How does a binder grip a surface where charged and polar groups lie among scattered hydrophobic side chains? That is the problem at this site on the bacterial Pathogenicity locus protein, a patch of helices and loops. Covering a polar group costs it its water, so a binder must offer a hydrogen-bond partner in return while also fitting the nonpolar parts.

Target sequence: MKTNYSKPQVIKNLKVIPGVGDKTAGDLWTLGIRQVSDLQGKDPELLYHRLCHEAGYQIDRCMLYVLRCAVYYASNPVHDPNLLKWWNWKDHSDQAKPK

Starting nanobody sequence: EVQLVESGGGLVQPGGSLRLSCAASGRTSSINIMAWFRQAPGQEREFVAGISWSDGSTLYADSVRGRFTNSRDNSKNTLYLQMNSLRAEDTAVYYCAAGYGGNLKLAGIIEAYSYWGQGTLVTVSS

Predicted complex (target, then binder):
Amino acid sequence: MKTNYSKPQVIKNLKVIPGVGDKTAGDLWTLGIRQVSDLQGKDPELLYHRLCHEAGYQIDRCMLYVLRCAVYYASNPVHDPNLLKWWNWKDHSDQAKPK
Amino acid sequence: EVQLVESGGGLVQPGGSLRLSCAASGRTSSINIMAWFRQAPGQEREFVAGISWSDGSTLYADSVRGRFTNSRDNSKNTLYLQMNSLRAEDTAVYYCAAGYGGNLKLAGIIEAYSYWGQGTLVTVSS
């Protein structure tokens, strides 16, 4: 069921997603996301690249990890606590990252 | 929209070997982890082996460690599972799965994977 909440209310509602604060919820609004269920089945890499395109620069890669977590959150009715930690959605090879 | 196609299943005697393949196609640049799961009749789907697509690191379930080897061919977006010393309890439908996160410590969580193949049957029987 789709609702027509105001932008401030949409931002408030989206903040239930782990790792999504005021700024990230505003970014989701810019992408056309109006409710948590709008994230179901979305490709987080595409969402990240659209944000970077609209911003005119490459946003820190942690935003991609937050978006991966957000899509998982929206796509599953029951959640594993470890998958609600957005930092667990990073790339595996980062433990001993060279400069 | 990523598509995964498994192949290489079949009938084999105990102690024998099989090599499974999983070809990934479509928008594969977003994929950061791939894994094999298996499901025997009446059982839950269980983790077999996972591989990070970024650096090739692997993790194995205890039941297959030392017998199964996971490997990849990044130029063909293909995952392989070499299964040696097969036992009757390895009989199952084997599924290939792909996901966005690369954390191998969480590779066993089925809901973390966004794409699944349709499976290939492995039967280990005399």
């Amino acid at each position: 069921m789709k609702t027509n909440y105001s932008k401030p209310q949409v931002i408030k509602n989206l903040k239930v997603i782990p790792g999504v604060g005021d700024k990230t919820a505003g970014d989701l609004w810019t992408l056309g996301i109006r409710q948590v269920s709008d994230l179901q089945g979305k490709d987080p890499e595409l969402l990240y690249h659209r944000l970077c395109h609209e911003a005119g620069y490459q946003i820190d890669r942690c935003m991609l990890y937050v978006l991966r977590c957000a899509v998982y959150y929206a796509s599953n009715p029951v959640h594993d606590p470890n998958l609600l930690k957005w930092w667990n959605w990073k790339d595996h090879s980062d433990q001993a990252k060279p400069k | 929209e990523v598509q995964l196609v498994e192949s290489g299943g079949g009938l084999v005697q105990p102690g024998g070997s099989l090599r499974l393949s999983c070809a990934a196609s479509g928008r594969t640049s977003s994929i950061n982890i791939m894994a094999w799961f298996r499901q025997a009749p009446g059982q839950e789907r269980e983790f077999v082996a996972g591989i990070s697509w970024s650096d090739g690191s692997t993790l194995y379930a205890d039941s297959v460690r030392g017998r199964f080897t996971n490997s990849r061919d990044n130029s063909k977006n293909t995952l392989y599972l070499q299964m040696n010393s097969l036992r009757a309890e390895d009989t199952a439908v084997y599924y290939c799965a792909a996901g966005y996160g690369g954390n191998l410590k969480l590779a066993g969580i089925i809901e973390a994977y966004s794409y699944w193949g349709q499976g290939t049957l492995v039967t280990v029987s005399s």

All structures and binding effects here are predicted by computation, and none is measured. Numbering runs sequentially along each chain, with no antibody scheme, and residues are the binder's unless marked as the target's. Each variant is made from, and compared with, the template, meaning the best design so far.

Problem: What does S29->R do in CDR1?

Solution: Predicted affinity is essentially unchanged. Neither serine nor arginine keeps a steady contact with the target, so the added charge has no evident partner. The template stays.

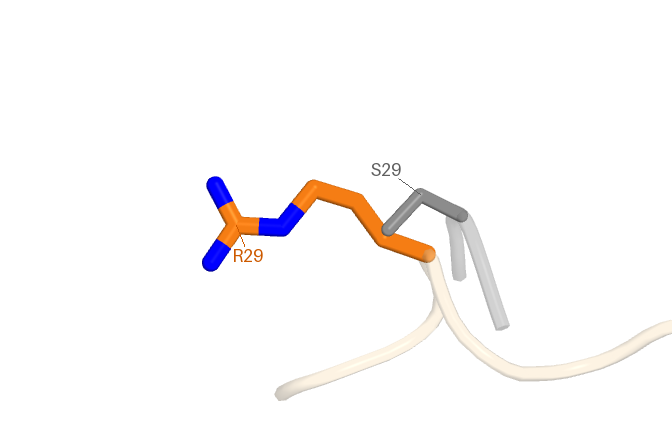
S29->R, with no target residue near enough to draw; close-ups show old side chains in gray, new ones in orange and target residues in blue. Each close-up shows one of several predicted models, with close polar atoms joined by dashes; a bond that most other predictions lack is treated as absent in the text.

Problem: How do S54->N in CDR2 and Y100->H in CDR3 fare together?

Solution: The pair is predicted to weaken binding. Position 54 stays marginal, shifting from target H92 and S93 toward D91. Y100 lies against target P44 and R68, whereas histidine keeps P44 and the backbone hydrogen bond to R68 but no longer packs against that arginine. The smaller ring may cover too little, though neither swap is isolated. Hydrogen bonds from N32 to target D91 and from the G102 backbone to target H92 also disappear.

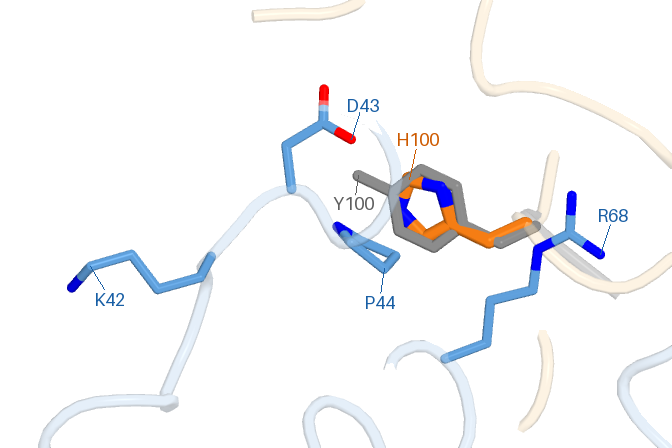
Y100->H beside target K42, D43, P44 and R68.

Problem: What follows from L106->V in CDR3?

Solution: The modelled interface deteriorates. Leucine rests on target N82 and N88, and the shorter valine on target L83 and N88. The new hydrophobic contact comes with loss of the same N32 and G102 hydrogen bonds, suggesting that the loop settles differently.

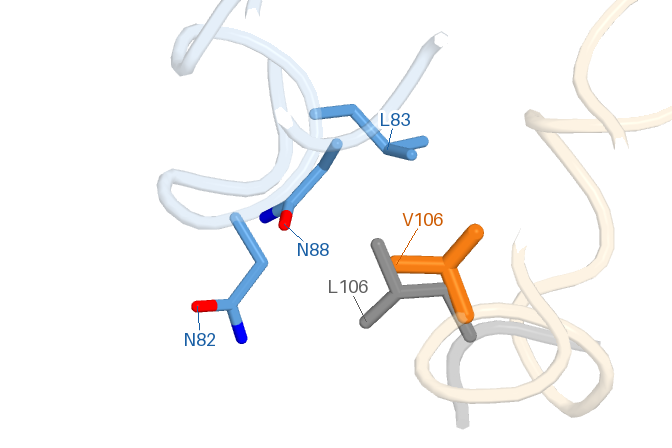
L106->V near target N82, L83 and N88.

Problem: What if L106->V is combined with L104->F?

Solution: By the model, this variant is about as likely to bind as the template, which stays. Phenylalanine lies against target H92 as leucine does, and valine reaches target N82, L83 and N88. The N32 and G102 bonds go again, but N103 now packs and hydrogen-bonds with target N88. Phenylalanine appears to offset the valine's cost, perhaps through that rearrangement.

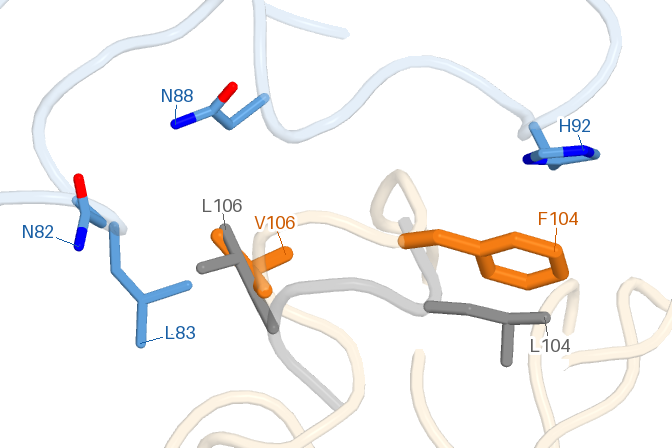
L104->F and L106->V with target N82, L83, N88 and H92.

Problem: What is the effect of G102->S with I109->L, both in CDR3?

Solution: Predicted affinity decreases sharply, and the variant cannot be placed reliably on the target. In the template, the G102 backbone hydrogen-bonds to target K90 and H92, while I109 nestles against target D80 and L83. Either swap could disturb this fit.

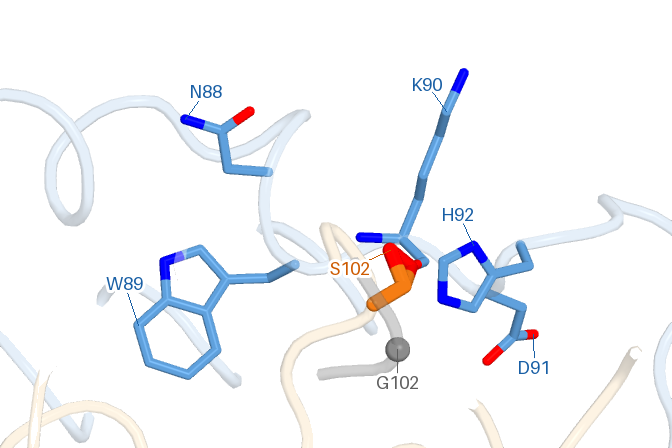
G102->S amid target N88, W89, K90, D91 and H92.

Problem: How does D55->L in CDR2 work alongside L104->R?

Solution: This variant is far inferior by the score, with no dependable binding position. D55 only grazes target H92, but L104 lies firmly against it. Putting a charge in place of that nonpolar contact may be costly, although the swap at 55 could share the blame.

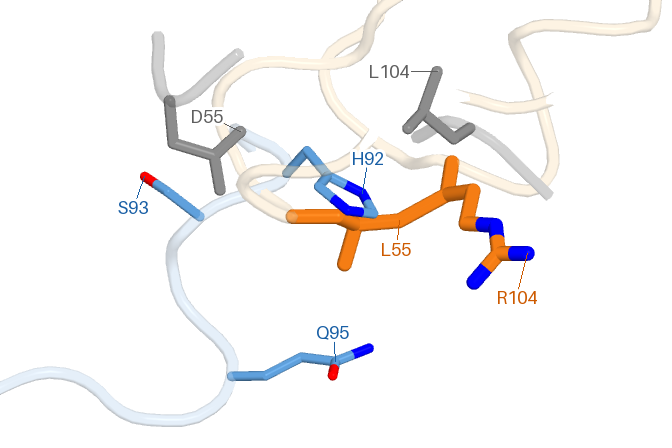
D55->L and L104->R, overlaid on the template's pose, near target H92, S93 and Q95.

Problem: What happens with N103->P in CDR3?

Solution: It is less likely to bind, by the model. Asparagine brushes target N88, K90 and H92. Proline sits against N88, and E111 gains contact with target N76, but G102 loses its backbone bond to target K90, L106 leaves target N88 and A112 leaves target L83. Proline's rigid ring probably bends the loop away from those partners.

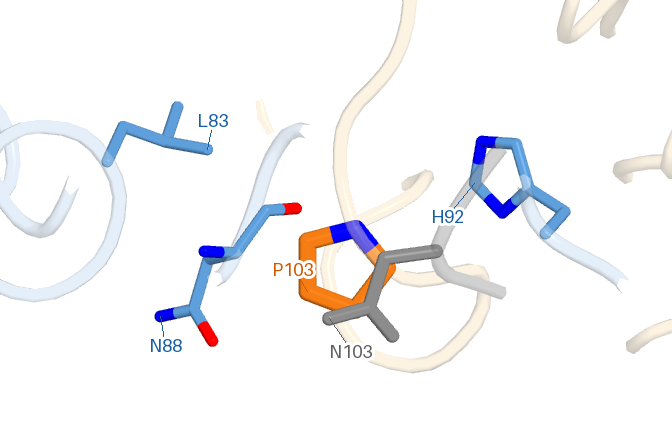
N103->P beside target L83, N88 and H92.

Problem: What does D55->S do by itself?

Solution: The swap is predicted to weaken binding. Serine meets target H92 more closely than aspartate does, but the G102 backbone loses its hydrogen bond to that histidine, apparently a poor exchange.

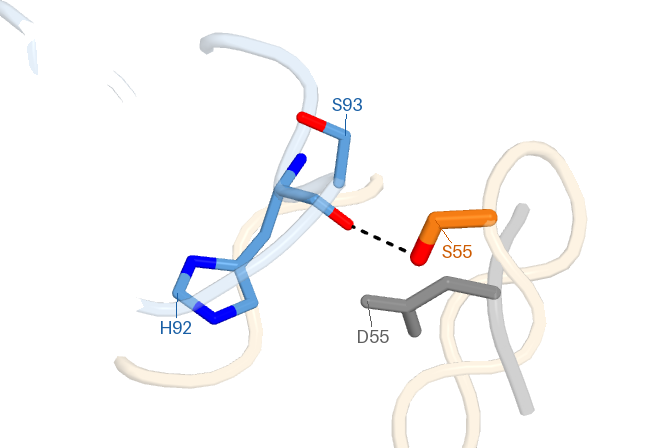
D55->S next to target H92 and S93.

Problem: How does the interface respond to S30->Y in CDR1?

Solution: The modelled interface deteriorates severely, leaving no trustworthy pose. Serine's small hydroxyl-bearing side chain hydrogen-bonds to target D43. Tyrosine carries its hydroxyl much farther out, so it probably misses that partner and crowds the surface.

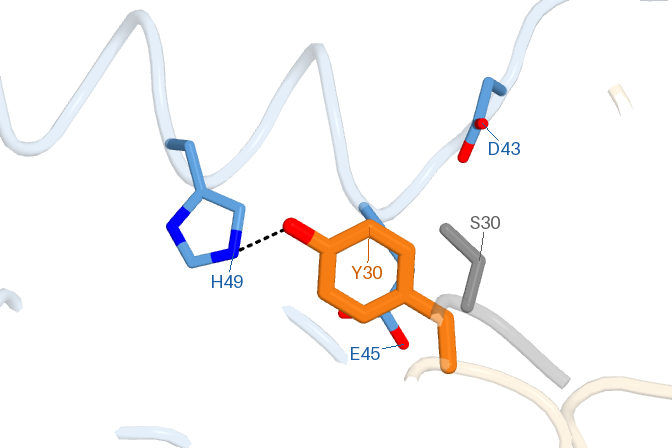
S30->Y near target D43, E45 and H49.

Problem: What comes of G101->R in CDR3?

Solution: The variant is much less likely to bind, by the model, and its placement is uncertain. Glycine skims target W89 and K90. A long, positive side chain may find little room here, and could be repelled by target R68.

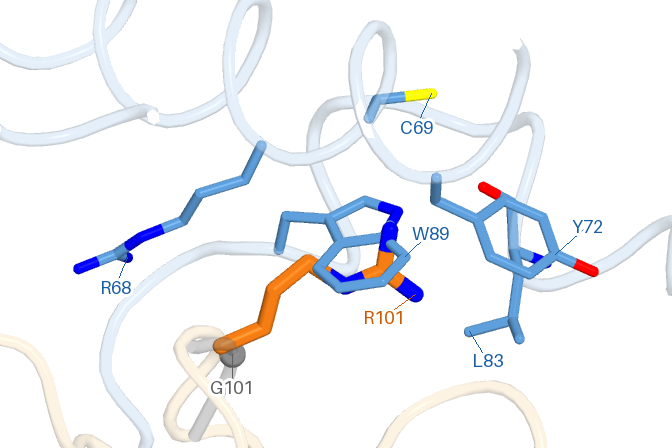
G101->R, overlaid on the template's pose, among target R68, C69, Y72, L83 and W89.

Problem: How does S29->R fare with N103->Q?

Solution: Predicted affinity increases, and this variant becomes the template. R29 still has no steady partner. Glutamine, longer than asparagine, turns glancing contacts into packing against target N88 and hydrogen bonds to the backbone of target K90 and D91, although G102 gives up its earlier bonds. Since S29->R alone is neutral, the amide's extra reach is the likely cause.

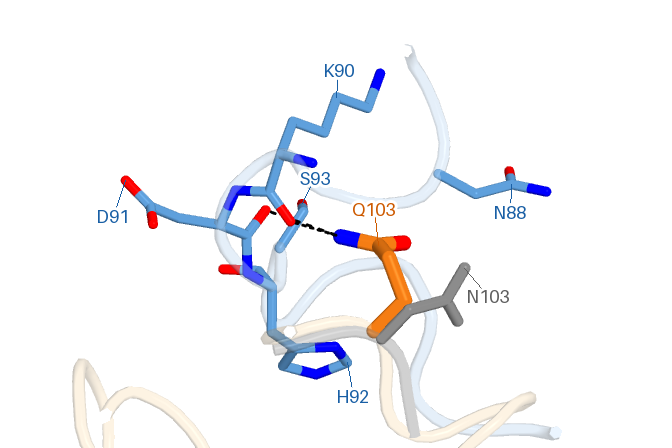
N103->Q with target N88, K90, D91, H92 and S93.

Problem: What do G102->M and L106->V do on this template?

Solution: The modelled interface improves, and both swaps are carried forward. Glycine's backbone bond with target H92 gives way to light methionine contacts along target N88 to H92. Valine keeps target L83 and N88 but drops N82. Q103 gains a backbone bond with target K90, A112 meets target W89, and N32 trades its hydrogen bond to target D91 for packing. The gain may come from a reseated loop, and cannot be assigned to either swap alone.

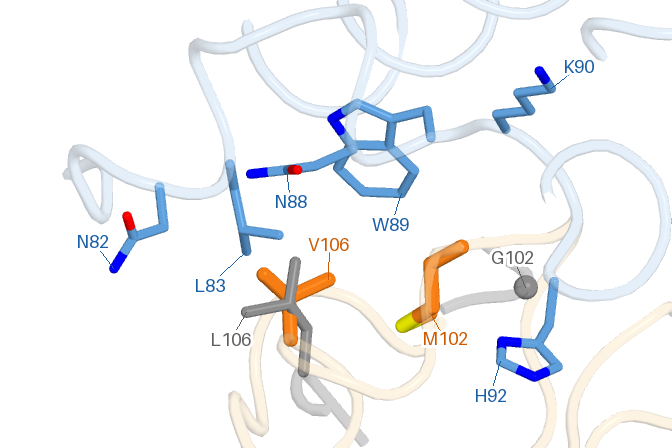
G102->M and L106->V with target N82, L83, N88, W89, K90 and H92.

Problem: What is the result of R29->Q with D55->Q?

Solution: The variant is level with the template by the score, and is not kept. R29 only brushes target E45 and H49, and Q29 has no lasting contact. At 55, glutamine leans on target S93 just as aspartate does. Neither charge seems to matter much.

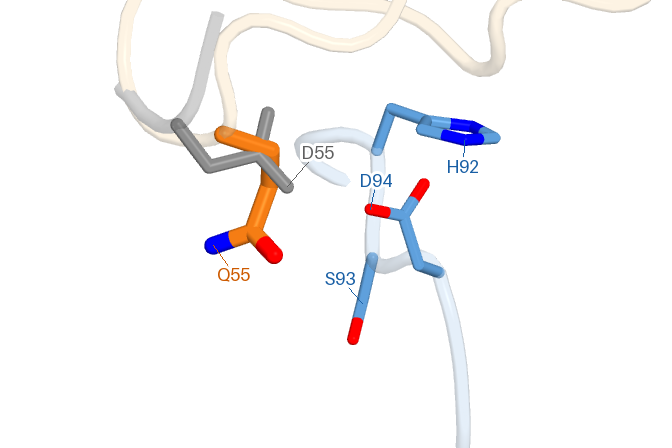
D55->Q beside target H92, S93 and D94.

Problem: What does D55->S do in the present template?

Solution: It is predicted to strengthen binding, and it is carried forward. In place of aspartate's contact with target S93, serine hydrogen-bonds to the backbone of target H92, and N32 regains its bond to target D91. The opposite result earlier suggests that serine's value depends on how CDR3 holds this target loop.

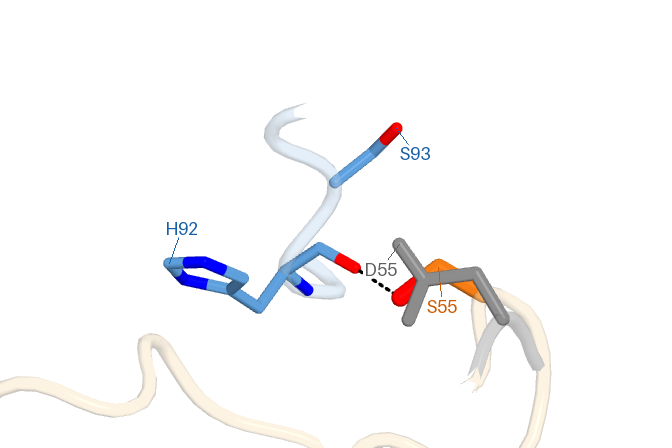
D55->S near target H92 and S93.

Problem: What about S57->T in CDR2 with G101->P?

Solution: Predicted affinity decreases steeply. Threonine lies against target H92 and lacks serine's hydrogen bond to target D94. Proline presses on target R68 and D91, which glycine only skims. N32 lets go of target D91, and S30 of target E45. Together with the arginine result, this hints that 101 needs to stay small and flexible, but threonine may contribute.

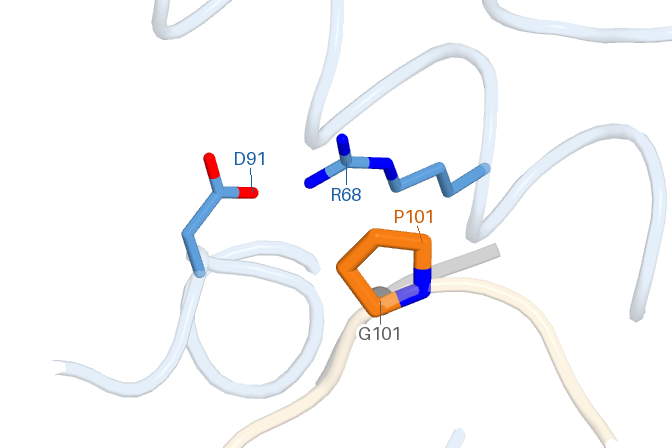
G101->P next to target R68 and D91.

Problem: How do L104->V and K105->Q fare in CDR3?

Solution: The pair is predicted to weaken binding greatly. Valine still contacts target H92 but lacks the backbone hydrogen bond that L104 makes to it. Position 105 stays peripheral, moving from target N88 to H92. S52 and S55 lose their bonds to the backbone of target H92, and Q103 its bond to target D91. Valine's short, branched shape may unsettle this network, though it is not tested alone.

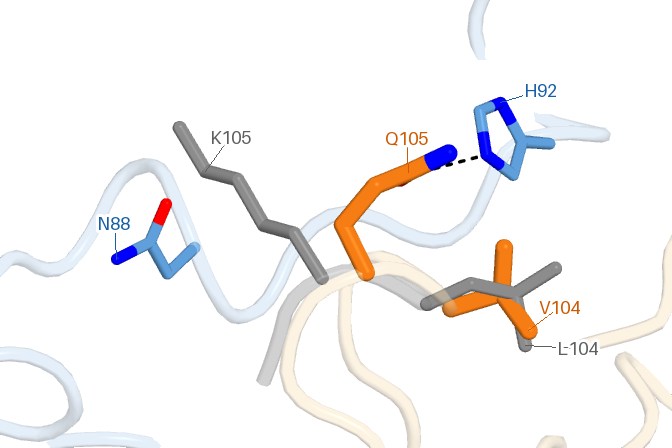
L104->V and K105->Q with target N88 and H92.

Problem: What happens with M102->G and V106->L, which restore the starting residues?

Solution: The variant is far inferior by the score. Methionine by now rests on target W89, which glycine hardly reaches, and leucine trades target L83 for N82. S52 and S55 lose their bonds to target H92, and N32 its packing against target D91. The CDR3 pair thus appears to support contacts made by the other loops.

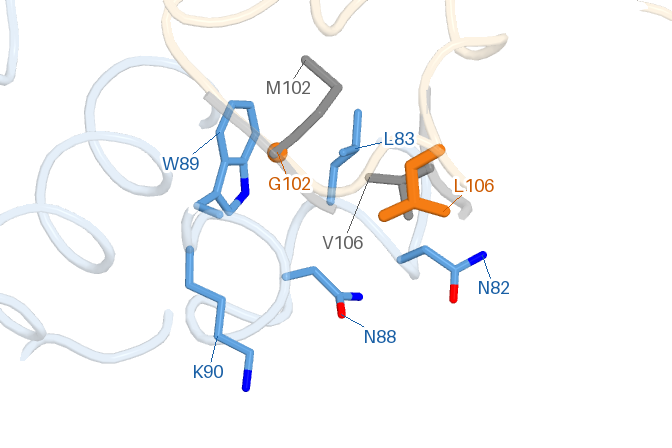
M102->G and V106->L with target N82, L83, N88, W89 and K90.

The best design overall carries S29->R, D55->S, G102->M, N103->Q and L106->V. It is far superior to the starting design by the score, and its interface is predicted with confidence.

Final sequence: EVQLVESGGGLVQPGGSLRLSCAASGRTRSINIMAWFRQAPGQEREFVAGISWSSGSTLYADSVRGRFTNSRDNSKNTLYLQMNSLRAEDTAVYYCAAGYGMQLKVAGIIEAYSYWGQGTLVTVSS

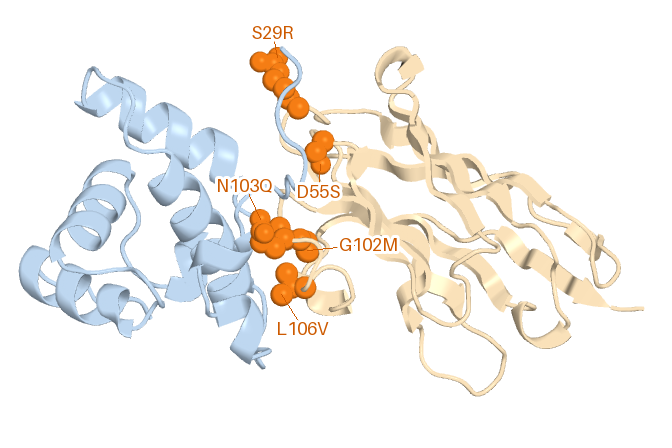
The final complex, with the target pale blue, the binder pale orange and the side chains that differ from the start as orange spheres.

The predictions favor a binder that hydrogen-bonds along the target's stretch from N88 to D94, often to its backbone. That means glutamine at 103, asparagine at 32, serines at 52 and 57, and serine at 55 once the CDR3 swaps are in place. Nonpolar side chains complete the fit: leucine at 104 against target H92, methionine at 102 against target W89 paired with valine at 106 against target L83, and I109 and A112 also on that leucine. On the other side, Y100 covers target P44 and R68, while R27 forms a salt bridge and S30 a hydrogen bond with target D43.

The predictions disfavor bulk at 30, arginine at 101 and proline at 103. Proline at 101 and arginine or valine at 104 are also suspect, though seen only in paired swaps. Position 29 seems largely indifferent, while 55 and 106 are best judged together with the residues around them.